# Tuning an antibody against a MerR family regulator

The target was a MerR family transcriptional regulator from Chromatiaceae, possibly a single domain of it: MPESFTNDALVTQPQLKRITGNVSDMTIWRWRRAGLLPEPTNIRGRNYWRARDVHAVLNRLMAQGAMAA

The starting binder was an antibody Fv: VH: EVQLQESGPSLVKPSQTLSLTCSVTGDSDDDPYWNWIRKFPGNKLEYMGYINDDGDTYYSPSLKSRISITRDTSKNQHYLQLNSVTSEDTATYYCASSLSFFIHGMDYWGQGTTLTVSS VL: DIVMTQSHKFMSTSVGHRVSITCKASQDIDYELAWYQQKPGQSPKLLIYWTAFRHTGVPDRFTGSGSGTDFTLTISNVQSEDLADYFCQQGRKSPYTFGGGTKLEIK

Here is the predicted structure of the unmutated complex.
Amino acid sequence: MPESFTNDALVTQPQLKRITGNVSDMTIWRWRRAGLLPEPTNIRGRNYWRARDVHAVLNRLMAQGAMAA
Amino acid sequence: EVQLQESGPSLVKPSQTLSLTCSVTGDSDDDPYWNWIRKFPGNKLEYMGYINDDGDTYYSPSLKSRISITRDTSKNQHYLQLNSVTSEDTATYYCASSLSFFIHGMDYWGQGTTLTVSS
Amino acid sequence: DIVMTQSHKFMSTSVGHRVSITCKASQDIDYELAWYQQKPGQSPKLLIYWTAFRHTGVPDRFTGSGSGTDFTLTISNVQSEDLADYFCQQGRKSPYTFGGGTKLEIK
């Protein structure tokens, strides 16, 4: 399966927080409110984003020079 | 923290099936991907495939006809089978976790187990 | 397949110096590149993901840069414990290939 399959993979909120440099739930909420992160899909009480949405956040953080753990 | 450890035989004969176990300790809340990677003599790494917590699998195309990755969630174990092995399958085999399919890379690796295919 | 090329198989440096390890992709991989460190007798360890994000616990002296096809891992203020093989891996397109590795030696 090509790149499009991996772009649709689901990322949980705990995973997203770790991937973006151990940000807080408050930061995730601020990104949602600011439109920098789309609204998640909620499945059985857990928030999910598509991998493509996570790609966009990472690219924005790279442009700001922010980083890492 | 998650810890991974590979186990299985160190020697397999040609044409047989290679079978390895990855044992996972320390729970993760994140439903990670469970990956298999091997390192050949000569220092070359090859990504083999994964299984995730939903049971979905991915196999690298060159191995797809011979590989199977399965899991037993009750034992926190994942298994690699590689059929019809040859000496070219001699390598050190690693299992590794990743948080998301290739966005984060493989963050926890087992110690590796060396498997030799020889007559 | 996307071929990942690390043109220098061996590099030698001294403590306190700066070294740059390169990785070139045969096709555009955007930013989907990870760097791994493998010290003698150890398993690989994730250093950098998504080109420039340091994994938890990785010192600031490790930095990643690049985009598209040309990527660099830079180690500033090299320490004796940085003696290792360094591998890049692309995550853009199956199969998810690694570079051939660069062995860093410390004088």

The prefixes H: and L: mark the binder's heavy and light chains, each numbered sequentially; unprefixed residues belong to the target.

The site spanned two helical stretches. One offered Gln15, Arg18 and Ile19, mainly to the heavy chain. The other offered His55, Leu58, Asn59, Leu61 and Met62, mainly to the light chain.

Each variant was built on the best design so far, called the template. Every structure and every change in binding described here was a computational estimate, not a measurement.

## 1. L:Glu32His

With L:Glu32His, the binder was predicted to bind about as well as before. This CDR-L1 position only grazed His55 with either side chain, which may explain why removing its negative charge mattered little. Nearby, L:Thr51 lost contact with Met62. The template stayed unchanged.

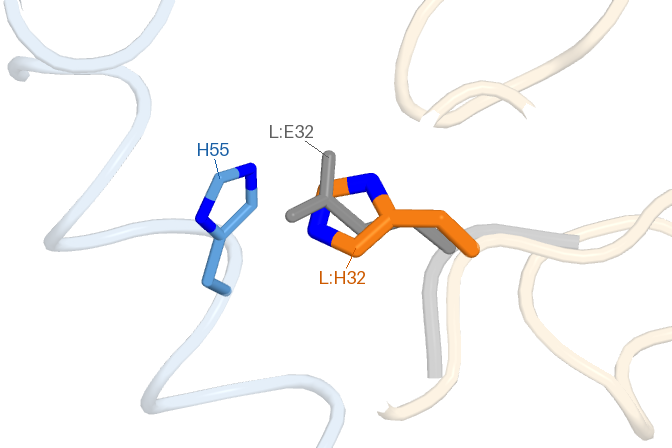
L:Glu32His beside His55, with the old side chain in gray, the new one in orange and the target in blue. The close-ups each come from a single predicted structure, whose polar contacts are dashed; a bond that most other predictions lack is treated as absent in the text.

## 2. H:Pro32Asp

The H:Pro32Asp variant was predicted to gain affinity. The CDR-H1 proline had made no lasting contact, whereas aspartate hydrogen-bonded to Gln15, and H:Asp29 gained a backbone hydrogen bond with Arg18. A carboxylate is a good acceptor for a glutamine amide, and removing proline may also have let the loop settle. This became the template.

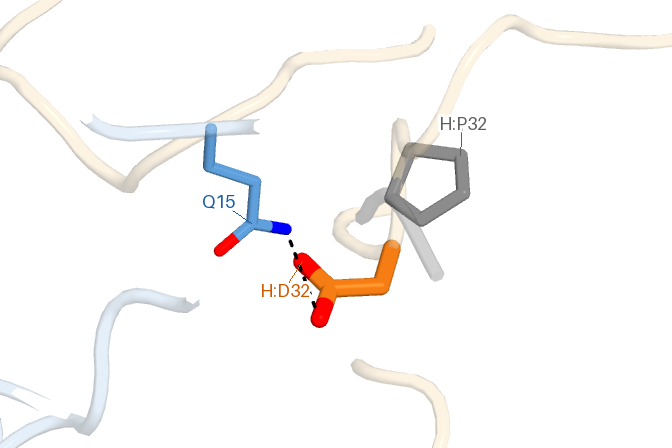
H:Pro32Asp with Gln15.

## 3. H:Tyr50Arg and L:Tyr49Leu

Computed binding for H:Tyr50Arg with L:Tyr49Leu was weaker. The framework residue L:Tyr49 had both rested against Ile19 and hydrogen-bonded to its backbone; leucine kept only the nonpolar contact. In CDR-H2, arginine lost the tyrosine's faint touch on Thr6.

The pose shifted, H:Phe101 moved from Thr6 to Val11, Gln15 and Ile19, and H:Asp30 and H:Asp32 lost their hydrogen bonds to Gln15. Either substitution could have been responsible, and neither was kept.

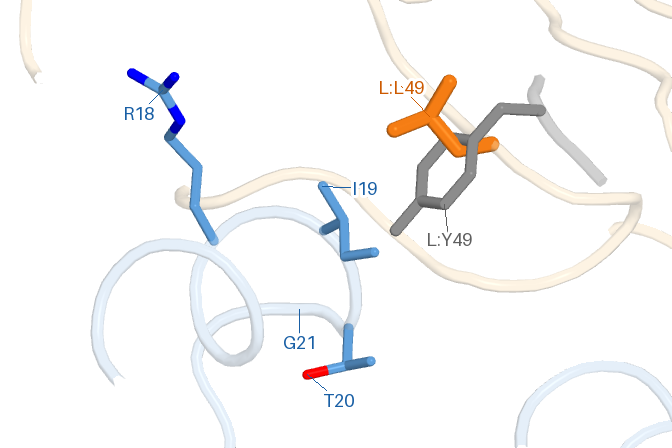
L:Tyr49Leu with Arg18, Ile19, Thr20 and Gly21.

## 4. H:Ser100Gly and L:Glu32His

Once H:Ser100Gly and L:Glu32His were made, the modelled grip tightened. Both positions remained marginal, H:100 near Val11 and Ile19, and L:32 near His55. Elsewhere, L:Trp50 reached Met62 as L:Thr51 left it, and L:Thr56 gained a hydrogen bond to Asn22.

The histidine alone had been neutral earlier, so extra CDR-H3 flexibility from glycine was a plausible contributor, though glycine was never tested alone. Both entered the template.

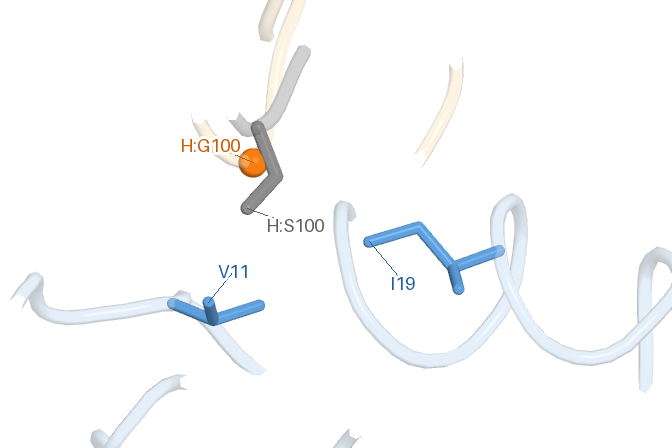
H:Ser100Gly near Val11 and Ile19.

## 5. H:Asp29Asn and H:Asp30Lys

With H:Asp29Asn and H:Asp30Lys, predicted affinity fell sharply, and no reliable binding pose emerged. H:Asp29 had made a backbone hydrogen bond with Arg18, while H:Asp30 had touched Pro14 and made one with Gln15. Removing two negative charges and adding a positive one probably made CDR-H1 a poor partner for Arg18. The template stood.

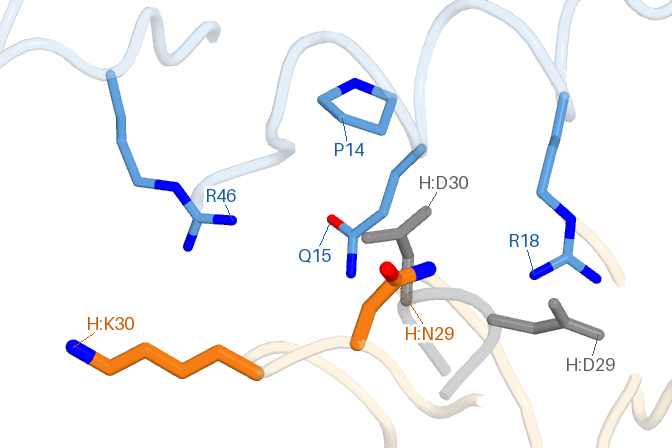
H:Asp29Asn and H:Asp30Lys overlaid on the template's pose, with Pro14, Gln15, Arg18 and Arg46.

## 6. H:Asp32Glu and H:Leu99Glu

H:Asp32Glu with H:Leu99Glu was expected to bind much more weakly and was dropped. The complex could not be modelled with confidence. H:Leu99 in CDR-H3 had nestled against Gln15, Arg18 and Ile19, where a carboxylate might be costly to bury despite the nearby arginine. Lengthening H:Asp32 could also have spoiled its hydrogen bond to Gln15.

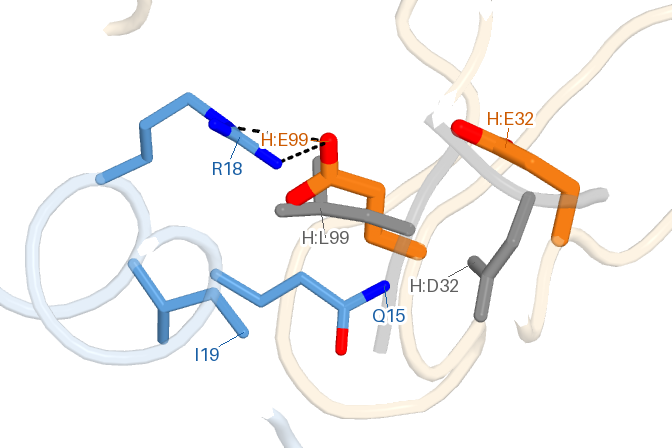
H:Leu99Glu and H:Asp32Glu with Gln15, Arg18 and Ile19.

## 7. H:Asp31Ser and H:Ile103Leu

For H:Asp31Ser with H:Ile103Leu, the prediction was weaker binding. The template had a salt bridge from H:Asp31 to Arg18, and H:Ile103 lay among Ile19, Ala51, Val54 and His55. The variant adopted a different pose, with serine brushing Arg30 and leucine against Gly21. The lost charge, the altered branching or both may have unseated it. Neither substitution was kept.

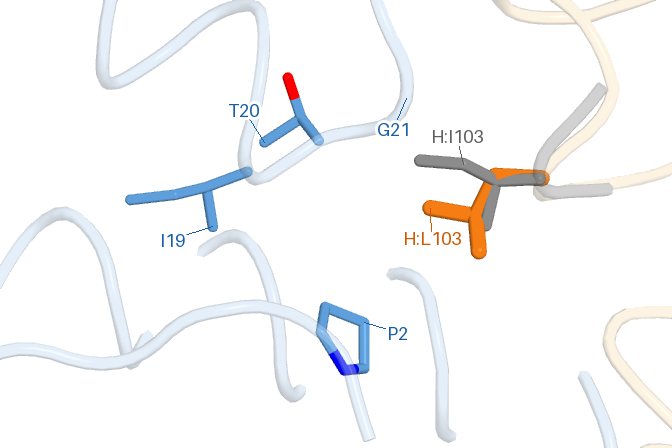
H:Ile103Leu with the old binder overlaid on the new pose, showing Pro2, Ile19, Thr20 and Gly21.

## 8. H:Leu99Met

With H:Leu99Met in place, the predicted grip was about the same. Methionine met Gln15, Arg18 and Ile19 just as leucine had, suggesting that this spot accepted a nonpolar side chain of similar size without demanding one exact shape. The template kept leucine.

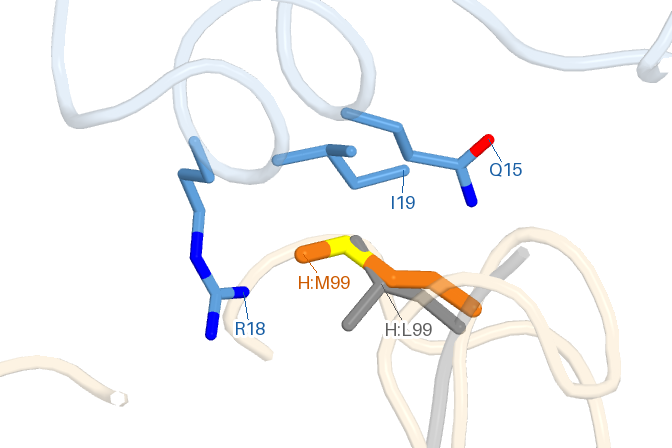
H:Leu99Met against Gln15, Arg18 and Ile19.

## 9. H:Asp30Glu and L:Tyr31Trp

After H:Asp30Glu and L:Tyr31Trp, computed affinity dropped steeply, leaving no trustworthy pose. H:Asp30 had engaged Pro14 and Gln15, and L:Tyr31 in CDR-L1 had leaned on Asn59 and Met62. Both substitutions kept the general chemistry but added size, so crowding at either position was a possible cause. The pair was discarded.

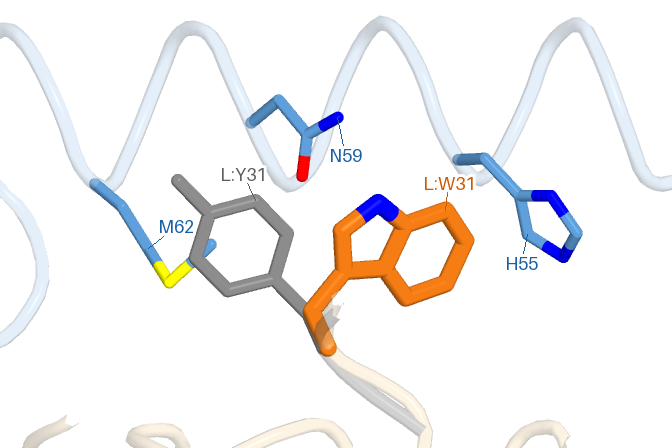
L:Tyr31Trp overlaid on the template's pose, with His55, Asn59 and Met62.

## 10. L:Tyr49Phe

With L:Tyr49Phe, the binder was predicted to bind far less avidly, and it had no dependable placement on the target. Phenylalanine retained the ring but lacked the hydroxyl, pointing to the hydrogen bond with the Ile19 backbone as an important anchor. Leucine in variant 3 had lacked that bond too. Tyrosine stayed.

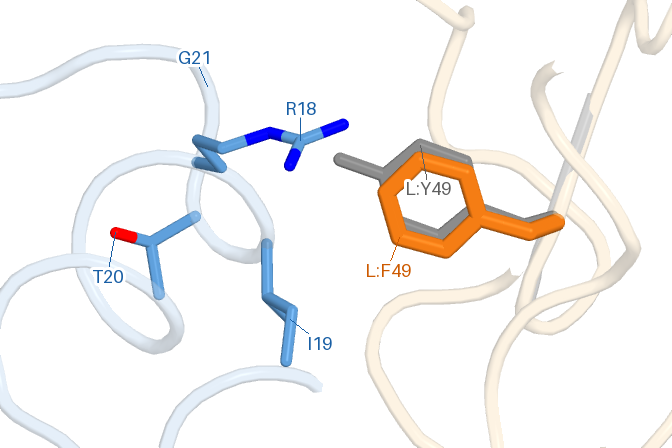
L:Tyr49Phe overlaid on the template's pose, with Arg18, Ile19, Thr20 and Gly21.

## 11. L:Trp50Val and L:Phe53Tyr

The variant carrying L:Trp50Val and L:Phe53Tyr was predicted to lose much of its affinity and was rejected. Its pose was uncertain. In CDR-L2, L:Trp50 had covered His55, Leu58 and Met62 and hydrogen-bonded to Asn59; valine offered neither the area nor a side-chain donor. L:Phe53 had sat against Leu61, Leu58 and Met62, a greasy patch that might also resist an added hydroxyl.

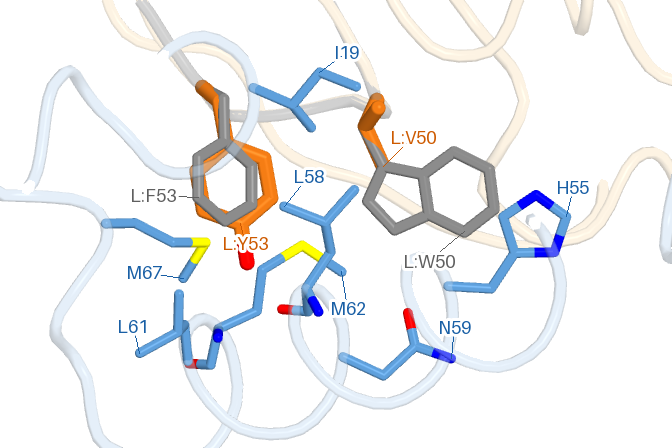
L:Trp50Val and L:Phe53Tyr overlaid on the template's pose, with Ile19, His55, Leu58, Asn59, Leu61, Met62 and Met67.

## 12. L:Tyr49Lys

Computed binding for L:Tyr49Lys was far weaker, with no credible complex. Lysine can donate hydrogen bonds, but a flexible, charged chain was apparently no replacement for a rigid ring holding a hydroxyl against the Ile19 backbone. The template was retained.

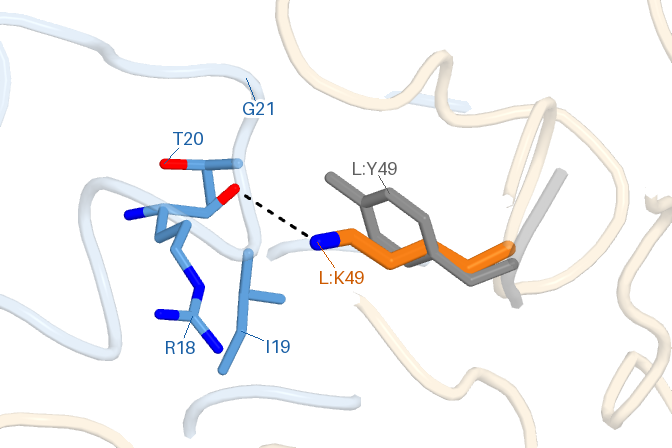
L:Tyr49Lys with Arg18, Ile19, Thr20 and Gly21.

## 13. H:His104Leu

Once H:His104Leu was made, the modelled grip loosened greatly. Leucine still touched Ile19, but the pose shifted. H:Asp29 and H:Asp32 lost their hydrogen bonds to Arg18 and Gln15, and H:Phe101 left Thr6. The local contact did not explain this; histidine's flat, polar ring may have helped position CDR-H3. It stayed in the template.

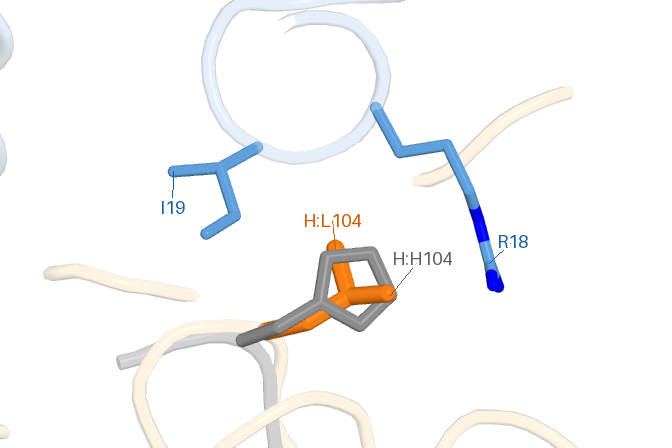
H:His104Leu with Arg18 and Ile19.

## 14. H:Asp31Val and L:Phe53Tyr

With H:Asp31Val and L:Phe53Tyr, predicted affinity plunged, and the binding mode was unresolved. Valine could not form the aspartate's salt bridge to Arg18, while tyrosine again brought a hydroxyl toward Leu58, Leu61 and Met62. Their effects could not be separated, and both were dropped.

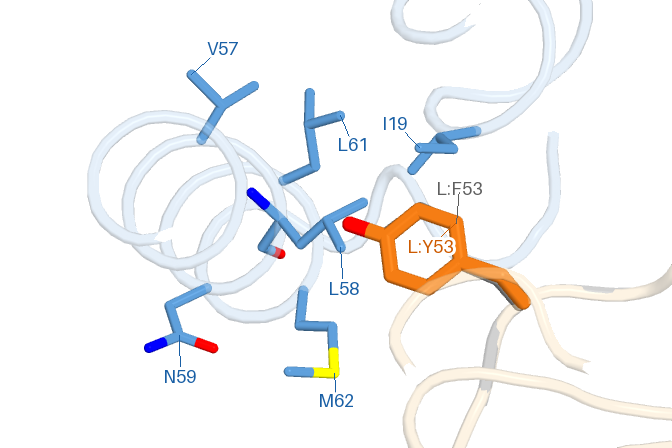
L:Phe53Tyr overlaid on the template's pose, with Ile19, Val57, Leu58, Asn59, Leu61 and Met62.

## 15. H:Asp32Leu and L:Phe53Thr

H:Asp32Leu with L:Phe53Thr was expected to bind far more weakly, and no convincing pose was found. Leucine's side chain could not hydrogen-bond to Gln15, and small, polar threonine probably covered little of the patch around Leu61. Either loss might have sufficed. The template was unchanged.

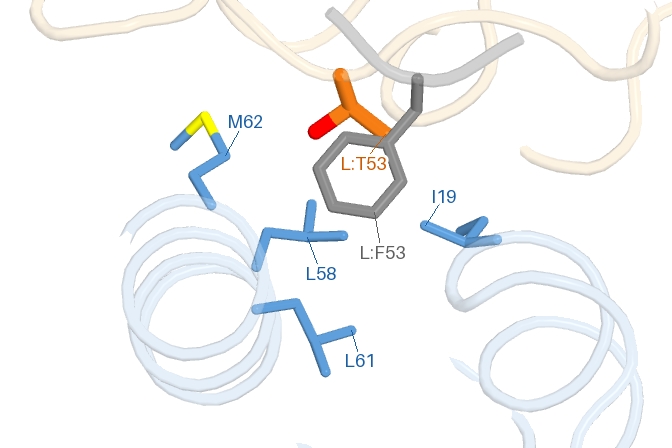
L:Phe53Thr with Ile19, Leu58, Leu61 and Met62.

## 16. H:Asp31Glu and H:Tyr50Leu

The H:Asp31Glu and H:Tyr50Leu variant was predicted to gain affinity. Glutamate preserved the salt bridge to Arg18, while H:50 made no stable contact before or after. H:Asp30 now also lay against Arg18 and formed a salt bridge with it, and H:Tyr58 reached Pro2. Meanwhile, H:Asp29 lost its bond to Arg18, and H:Ile103 left Ile19.

Better charge pairing around Arg18 may have outweighed those losses, though neither substitution was tested alone. Both entered the template.

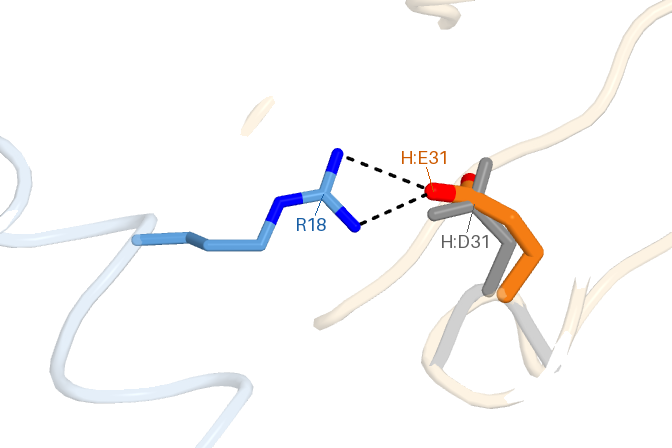
H:Asp31Glu with Arg18.

## 17. L:Phe53Ile

For L:Phe53Ile, the computed result was much weaker binding. Phenylalanine had spanned Leu58, Leu61, Met62 and Met67, whereas isoleucine reached only Met67. L:Ala52 also lost Met67, although L:His32 settled against His55. Being hydrophobic was apparently not enough without the ring's breadth. Phenylalanine stayed.

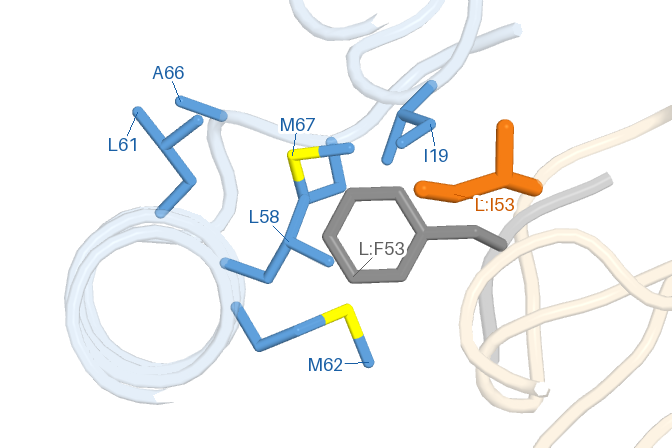
L:Phe53Ile with Ile19, Leu58, Leu61, Met62, Ala66 and Met67.

## The final design

Variant 16 was the best overall, with a confidently modelled interface and far better predicted binding than the start. It carried H:Asp31Glu, H:Pro32Asp, H:Tyr50Leu, H:Ser100Gly and L:Glu32His.

Its sequence was: VH: EVQLQESGPSLVKPSQTLSLTCSVTGDSDDEDYWNWIRKFPGNKLEYMGLINDDGDTYYSPSLKSRISITRDTSKNQHYLQLNSVTSEDTATYYCASSLGFFIHGMDYWGQGTTLTVSS VL: DIVMTQSHKFMSTSVGHRVSITCKASQDIDYHLAWYQQKPGQSPKLLIYWTAFRHTGVPDRFTGSGSGTDFTLTISNVQSEDLADYFCQQGRKSPYTFGGGTKLEIK

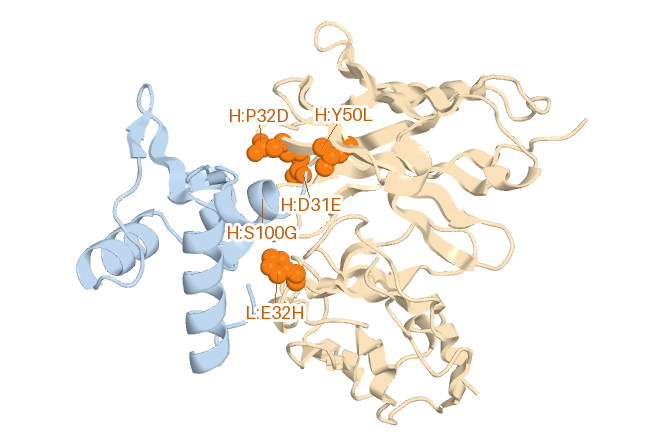
The final complex, with the target in pale blue, the binder in pale orange and side chains that differ from the start as orange spheres.

## What this target wants

Around Arg18 and Gln15, the predictions favored acidic side chains: H:Asp30, H:Glu31 and H:Asp107 for salt bridges to the arginine, and H:Asp32 for a hydrogen bond to the glutamine. Beside Ile19, they favored leucine or methionine at H:99, histidine at H:104 and tyrosine with its hydroxyl at L:49.

On the other helical stretch, they favored broad aromatic coverage by L:Tyr31, L:Trp50 and L:Phe53, with H:Ile103 against Ala51, Val54 and His55. Positions with little direct contact, H:50, H:100 and L:32, had room for change.

The clearest things to avoid, each predicted from a single substitution, were losing the L:Tyr49 hydroxyl, replacing H:His104 with leucine and trading the L:Phe53 ring for isoleucine. Paired substitutions also argued, less directly, against stripping negative charge from CDR-H1, putting a charge at H:99 or shrinking L:Trp50.